Engineer: The target is an acylphosphatase from Schleiferiaceae, and the binder is a nanobody, numbered sequentially along its chain.

Target: MFKCIKAKVYGKVQGVYFRQYTLLKARELNLVGYVRNEPDGTVLTYAQGFDDQLQEFIKFLHEGSPASHVERVEWEYVPLHFFQNFQVIR

Starting binder: EVQLVESGGGLVQPGGSLRLSCAASGGSSRIVYMGWFRQAPGKEREFVAAIRFSDGKTAYADSVKGRFTISADNSKNTAYLQMNSLKPEDTAVYYCAKFGSDGRIDWGQGTLVTVSS

Structure prediction before any mutation:
Amino acid sequence: MFKCIKAKVYGKVQGVYFRQYTLLKARELNLVGYVRNEPDGTVLTYAQGFDDQLQEFIKFLHEGSPASHVERVEWEYVPLHFFQNFQVIR
Amino acid sequence: EVQLVESGGGLVQPGGSLRLSCAASGGSSRIVYMGWFRQAPGKEREFVAAIRFSDGKTAYADSVKGRFTISADNSKNTAYLQMNSLKPEDTAVYYCAKFGSDGRIDWGQGTLVTVSS
Repeated sequence: MFKCIKAKVYGKVQGVYFRQYTLLKARELNLVGYVRNEPDGTVLTYAQGFDDQLQEFIKFLHEGSPASHVERVEWEYVPLHFFQNFQVIR
Repeated sequence: EVQLVESGGGLVQPGGSLRLSCAASGGSSRIVYMGWFRQAPGKEREFVAAIRFSDGKTAYADSVKGRFTISADNSKNTAYLQMNSLKPEDTAVYYCAKFGSDGRIDWGQGTLVTVSS
């Protein structure tokens, strides 16, 4: 199945290269979407692709970057959307 | 440079069939998957179908499931979309996409499919 997810990542996830590692993982998994730091200290990401690749991406979100500490990942399937690529948004 | 050559579009009556093809050439990355997206006038581009080259796994939008079949010829770096039981709602420009092992996405120029009496 080709799916889209929305995920919110809680913890020590800003200022730790989380978005950069997310971009690399999304490219590895051939996903489109974006990742962004939120004002509340969380990281928001949308990812779209084959569902087995999305499950690996969610696994990565629970692990995070080497300097991060992920406390919780909330995610859900959302309607498909058009994304040109995978982007880090500042 | 990756080039995607799309063909097979045209005008067809409701209930008819068309077969699209998309051949990828150039570039150094392997094809991970190929797919079609479509854009109807005034609408956003939407997913239609995709096939993963490593294992042949397919995915379809609900609106085309059971009517469209995607396939691939890995030796020719080519994907095919067989479109059966076409409806006026299928009218759109169909864009081929290649998702490469380098994480890049390459898009074709599009081929027009018109379904009309």

What is the site like?

Analyst: It combines strand residues Phe2, Val32 and Phe50 with loops bearing Asn30 and the stretch from Leu80 to Asn85. Arg27, Asp52 and Gln53 lie in nearby helices. Every structure and binding outcome here comes from computation, not measurement.

Engineer: What verdict would you give V32H, in CDR1, for binding the target?

Analyst: Favourable; predicted binding goes up. Valine only rests against the target's Asn30, while histidine also hydrogen-bonds to it, which plausibly suits that polar amide. Elsewhere the binder's Gly100 loses its bond to Asn30, but its Phe37 meets target Phe82, Arg52 bonds to target Gln53, and Ile105 pairs backbones with target Gln84. V32H joins the parent sequence, the best design so far.

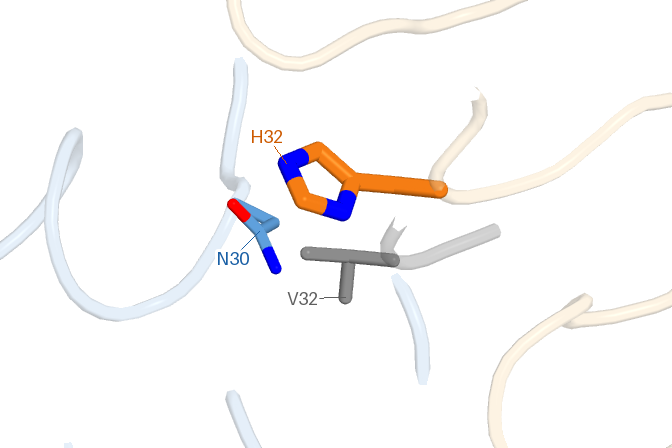
V32H beside target Asn30, with the old side chain gray, the new one orange and target residues blue. Dashes in these pictures mark polar contacts in a single prediction; the text follows the consensus of the predictions, so the two can differ.

Engineer: Imagine a version differing from the parent sequence only by Y33S, also in CDR1. How would its affinity compare?

Analyst: Much lower predicted affinity. Tyrosine lies against the target's Phe2 and Phe50, whereas serine just grazes Phe50. Losing that aromatic cover probably outweighs a new bond from binder His32 to target Gln53. Tyr33 stays.

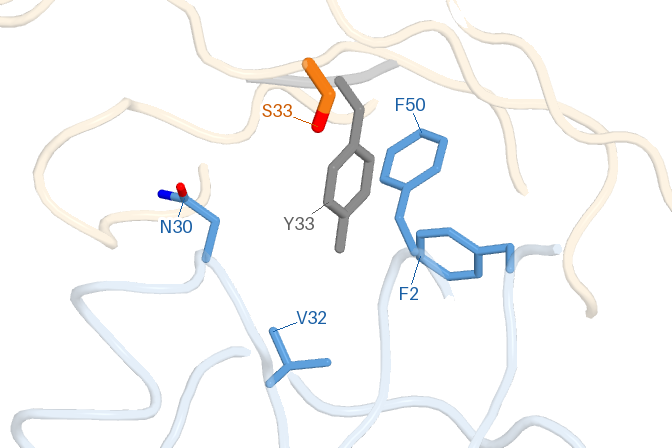
Y33S with target Phe2, Asn30, Val32 and Phe50.

Engineer: Would G103N, in CDR3, bind weaker than the parent sequence, or stronger?

Analyst: Stronger, the model predicts. Glycine only skims the target's Gln84, Asn85 and Phe86. Asparagine supplies a side chain that settles against target Arg27, apparently extending the interface onto a polar patch. G103N is carried forward.

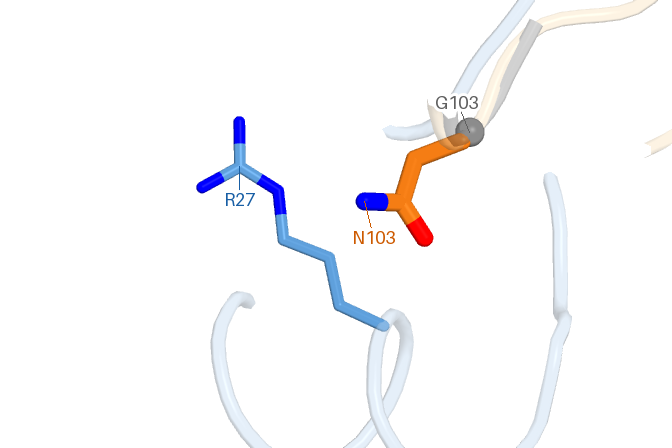
G103N beside target Arg27.

Engineer: Would Y33N tighten or loosen the grip on the target?

Analyst: Loosen it, by prediction, though less than serine does. Asparagine keeps the contact with target Phe50 but gives up Phe2, and binder Arg52 settling against target Gln53 apparently does not make up for that. The parent sequence stands.

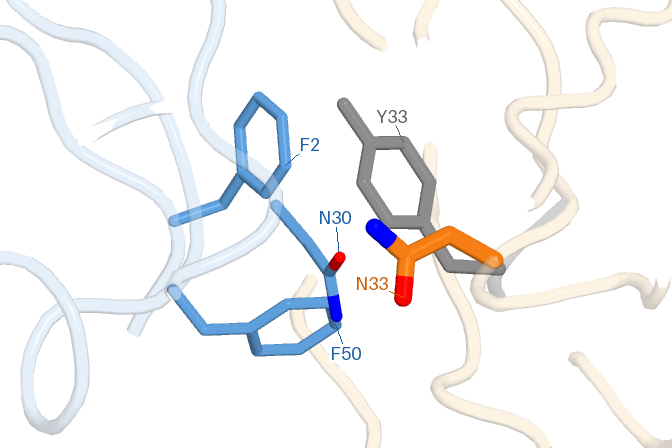
Y33N with target Phe2, Asn30 and Phe50.

Engineer: How does F99L, in CDR3, stack up against the parent sequence?

Analyst: Roughly level in computed binding. Phenylalanine touches the target's Asn30 and Val32, and leucine only Asn30. Meanwhile binder Ala50 reaches target Phe2 and Arg52 leans on target Gln53, so gains and losses may cancel. It is not adopted in this round.

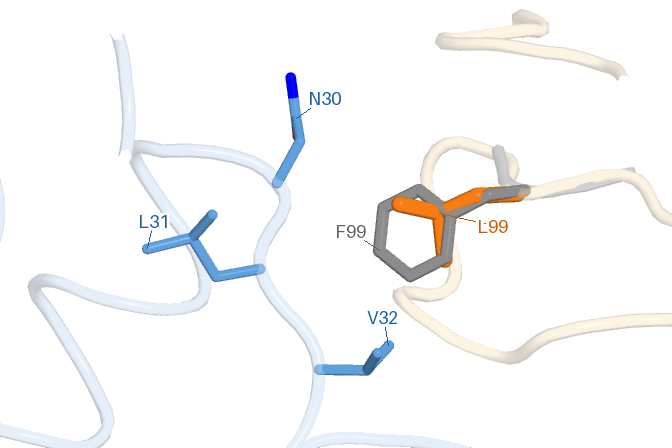
F99L with target Asn30, Leu31 and Val32.

Engineer: What is the verdict on R104M, in CDR3?

Analyst: Neutral; predicted binding is flat. Arginine hardly reaches the target's Gln84 and Asn85. Methionine lies against Asn85, but a nonpolar chain beside that amide seems to add little. Arg104 stays.

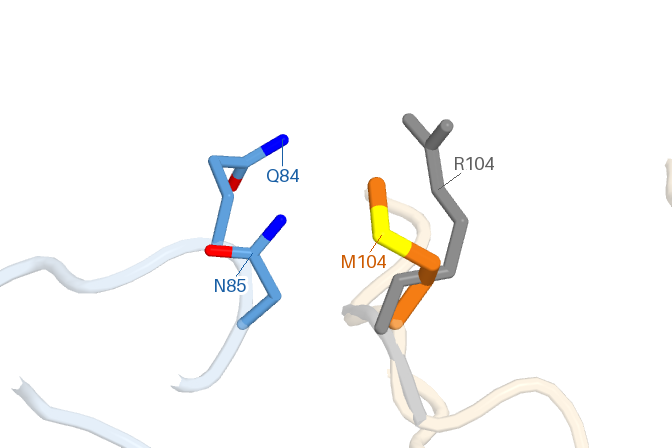
R104M with target Gln84 and Asn85.

Engineer: Suppose the only difference is R104N. How would affinity compare?

Analyst: Comparable, in the model. Asparagine, like arginine, only brushes the target's Gln84 and Asn85. Charged, nonpolar and neutral polar residues all fare alike, suggesting that this position is peripheral. The parent sequence is unchanged.

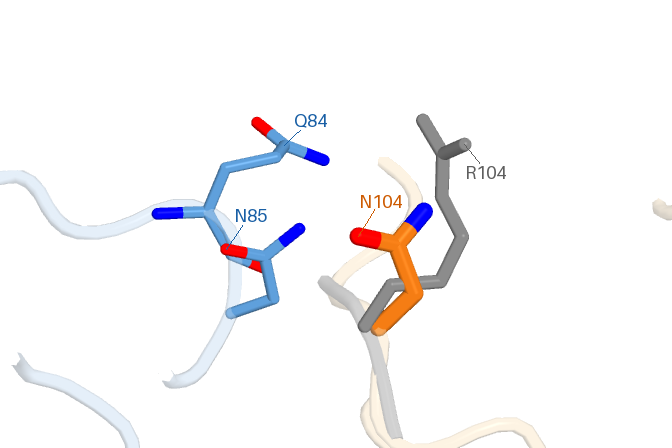
R104N with target Gln84 and Asn85.

Engineer: Would N103K bind weaker or stronger?

Analyst: Probably neither; the predictions are roughly equal. Lysine keeps asparagine's contact with target Arg27 and adds hydrogen bonds to that residue's backbone and to target Asn30. Placing a positive charge beside an arginine may offset those gains. Asn103 stays.

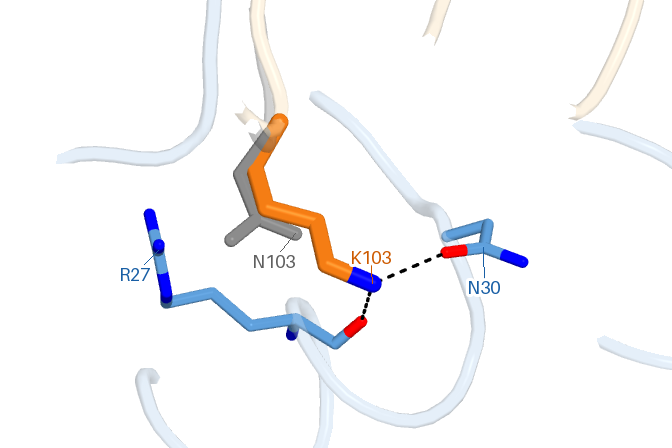
N103K with target Arg27 and Asn30.

Engineer: Would H32L tighten the grip or loosen it?

Analyst: It is expected to loosen it. Leucine touches the target's Asn30, as histidine does, but its side chain cannot hydrogen-bond. With valine also trailing histidine, this spot appears to prefer a polar partner, although histidine's bond does not appear in every model. His32 stays.

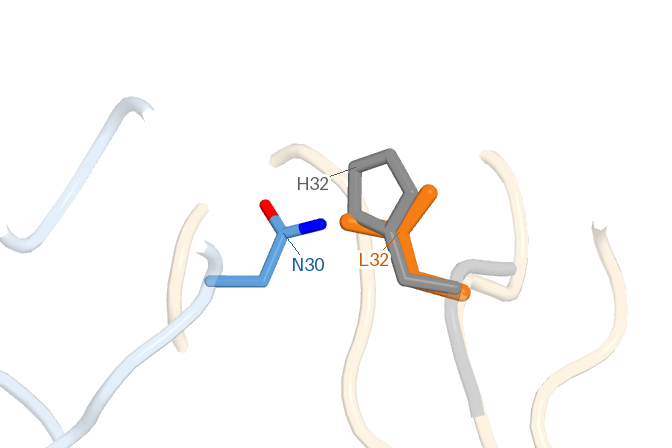
H32L beside target Asn30.

Engineer: Where does I105D, in CDR3, stand against the parent sequence?

Analyst: Far behind it in predicted binding. Isoleucine covers the target's Val32 and pairs backbones with Gln84. Aspartate still touches and bonds to Gln84, but loses both the backbone pairing and Val32, and binder Phe99 leaves target Asn30. New contacts from binder Ala50 to target Phe2 and Trp107 to target Gln84 do not rescue it. A charge is probably costly on this partly nonpolar surface, so Ile105 stays.

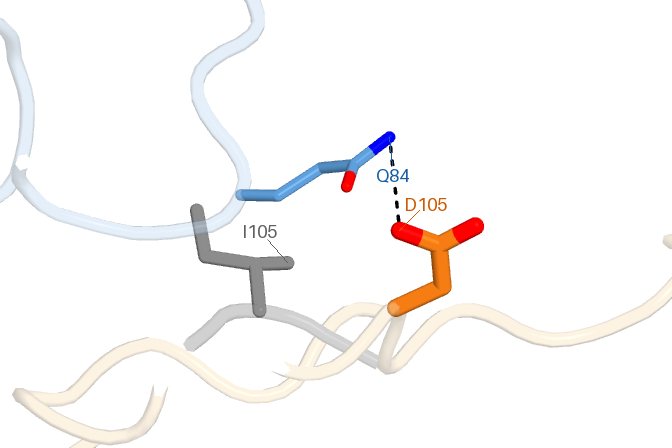
I105D beside target Gln84, with the old binder laid onto the new pose.

Engineer: What verdict would you give R52S/F99Y/R104S, spanning CDR2 and CDR3?

Analyst: Strongly unfavourable for predicted binding, and the model cannot place this binder reliably. In the parent sequence, Arg52 lies against target Phe50, forms a salt bridge with target Asp52 and bonds to Gln53. Serine lacks that reach and charge, making it a suspect. But Phe99, which touches target Asn30 and Val32, changes too, as does Arg104, so the blame cannot be assigned. None is kept.

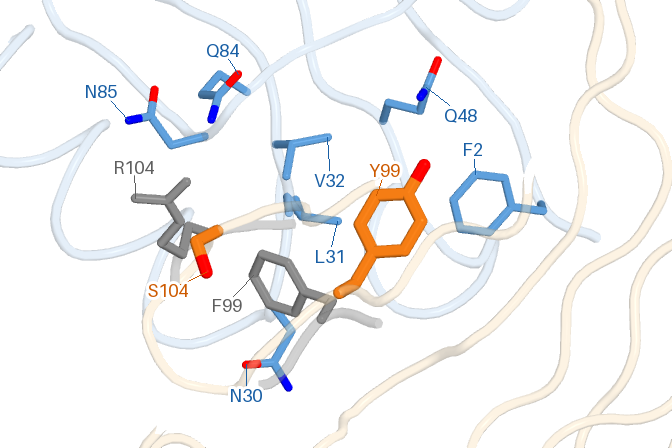
F99Y and R104S with target Phe2, Asn30, Leu31, Val32, Gln48, Gln84 and Asn85.

Engineer: Picture the parent sequence with only Y33L changed. How would its affinity compare?

Analyst: Much lower, as computed. Leucine holds on to target Phe50 but loses tyrosine's contact with Phe2, so being hydrophobic is apparently not enough. The contacts do not explain why it fares worse than asparagine. Tyr33 stays.

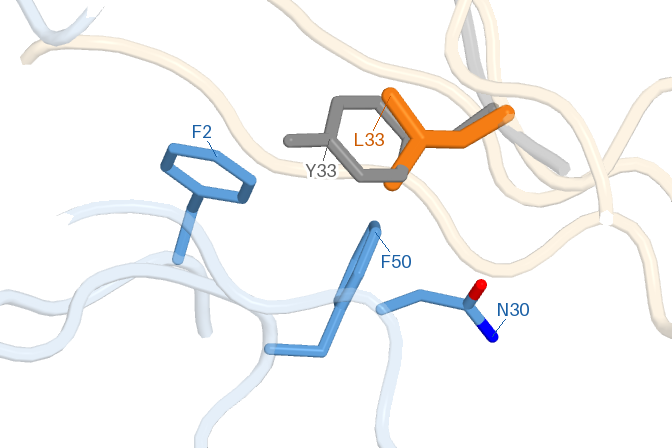
Y33L with target Phe2, Asn30 and Phe50.

Engineer: Would Y33N/F99L/I105V bind weaker or stronger?

Analyst: Stronger, according to the prediction. Asn33 keeps target Phe50 but not Phe2, and Leu99 keeps target Asn30 but not Val32. Val105 also leaves target Val32, yet preserves the backbone pairing with Gln84 and now nestles against that residue. Elsewhere binder Ala50 meets target Phe2, Arg52 leans on target Gln53, and Asn103 bonds to the backbone of target Leu31.

Alone, Y33N is unfavourable and F99L neutral, while I105V has no round of its own. The smaller side chains may let the binder seat differently together, but no single one can take the credit. All three enter the parent sequence.

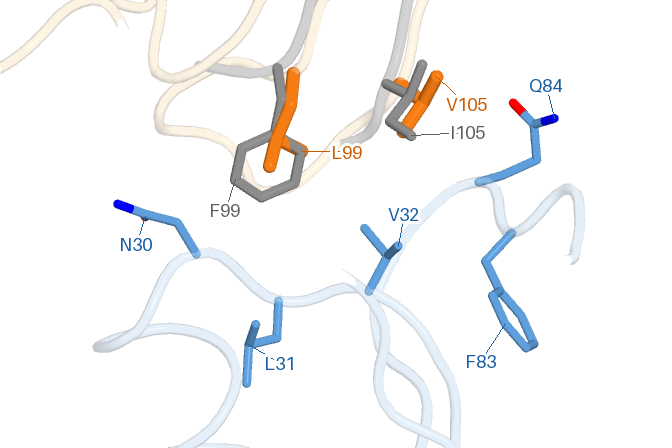
I105V and F99L with target Asn30, Leu31, Val32, Phe83 and Gln84.

Engineer: Would R52I, in CDR2, tighten or loosen the grip?

Analyst: Loosen it greatly, the model predicts, leaving no trustworthy bound arrangement. Arginine lies along the target's Phe50 and Gln53, bonds to Gln53 and pairs with the charge of Asp52. Isoleucine can supply neither polar interaction. This lone substitution points to Arg52 as an anchor, and it stays.

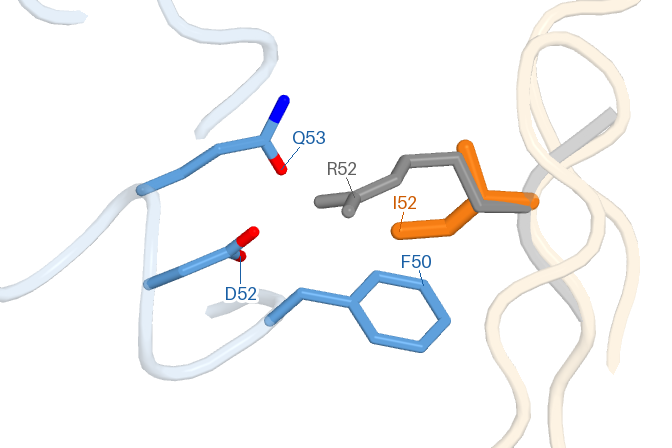
R52I with target Phe50, Asp52 and Gln53, the variant laid onto the earlier design's pose.

Engineer: How does N33E/A50T/R52K, across CDR1 and CDR2, stack up?

Analyst: Far behind in predicted binding, again without a dependable placement. In the parent sequence, Asn33 touches target Phe50, Ala50 touches target Phe2, and Arg52 engages target Phe50, Asp52 and Gln53. Lysine keeps the charge but not arginine's flat, multiply bonding tip, while glutamate brings a charge and threonine extra bulk toward the aromatic rings. Any of these could be responsible, and none is kept.

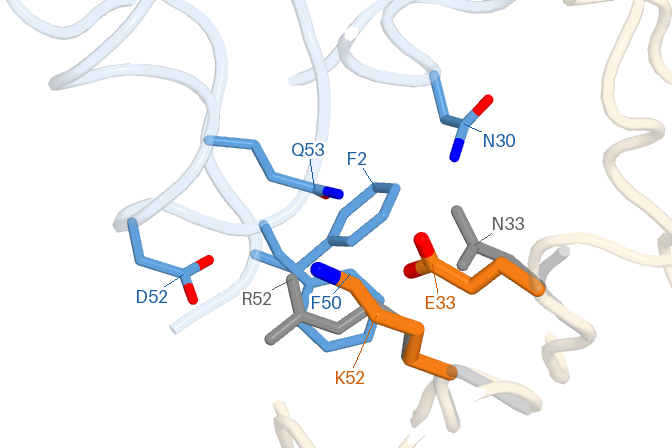
R52K and N33E with target Phe2, Asn30, Phe50, Asp52 and Gln53, the variant laid onto the earlier design's pose.

Engineer: And the verdict on N33Q?

Analyst: Very unfavourable; predicted binding drops sharply. Glutamine touches target Phe50 just as asparagine does, but binder Asn103 loses the contact with target Asn85 and the bond to the Phe86 backbone that it has in the parent sequence. The longer side chain may shift the binder enough to disturb CDR3. Asn33 stays.

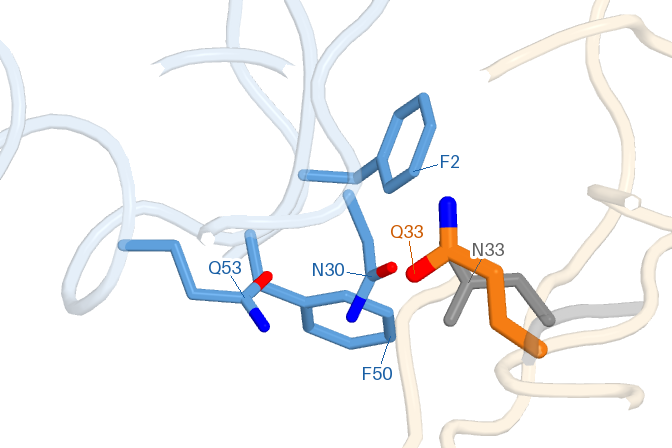
N33Q with target Phe2, Asn30, Phe50 and Gln53.

Engineer: Imagine changing only K57L, in CDR2. How would affinity compare?

Analyst: Roughly unchanged in the prediction. Lysine and leucine both rest against target Phe50, suggesting that the hydrocarbon portion makes the contact and the charge matters little. Lys57 stays.

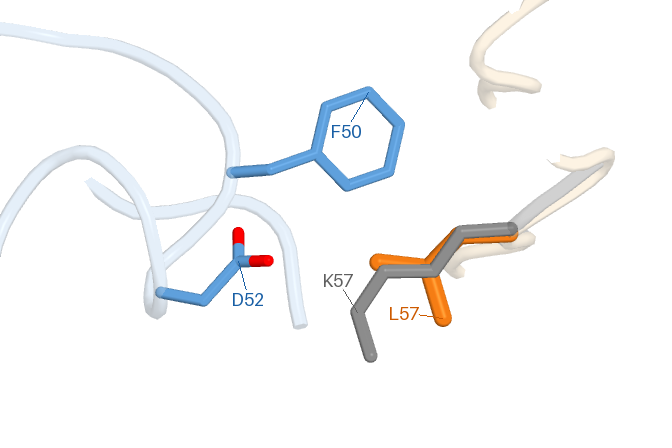
K57L with target Phe50 and Asp52.

Engineer: Which design comes out best overall?

Analyst: The one carrying V32H/Y33N/F99L/G103N/I105V. Its predicted binding is far better than the starting binder's, and its interface is modelled with confidence.

Final binder: EVQLVESGGGLVQPGGSLRLSCAASGGSSRIHNMGWFRQAPGKEREFVAAIRFSDGKTAYADSVKGRFTISADNSKNTAYLQMNSLKPEDTAVYYCAKLGSDNRVDWGQGTLVTVSS

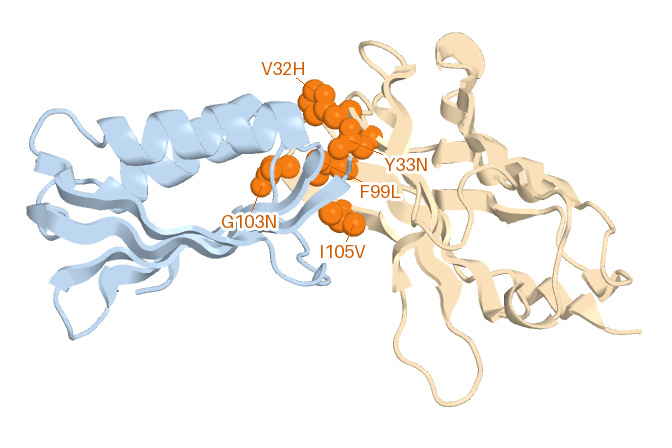
The whole final complex, with the target pale blue, the binder pale orange and side chains that differ from the start as orange spheres.

Engineer: What does this target want from a binder?

Analyst: The predictions favour arginine at binder position 52, spanning the target's Phe50, Asp52 and Gln53, and histidine at 32 as a polar partner for target Asn30. At 103 they favour a polar side chain reaching target Arg27, with asparagine and lysine about equal. At 105 they favour a branched nonpolar residue that preserves the backbone pairing with target Gln84.

Position 33, against target Phe50, depends on its surroundings: tyrosine leads among single substitutions, but asparagine serves alongside Leu99 and Val105. Binder Phe47, Ala50 and Ala59 cover target Phe2, while framework Phe37, Arg45 and Trp107 surround target Phe82, though none of these is varied alone. Positions 57 and 104 tolerate the single substitutions tried.

The predictions argue against replacing Arg52, putting aspartate at 105, using an aliphatic residue at 32, or placing serine, leucine or glutamine at 33.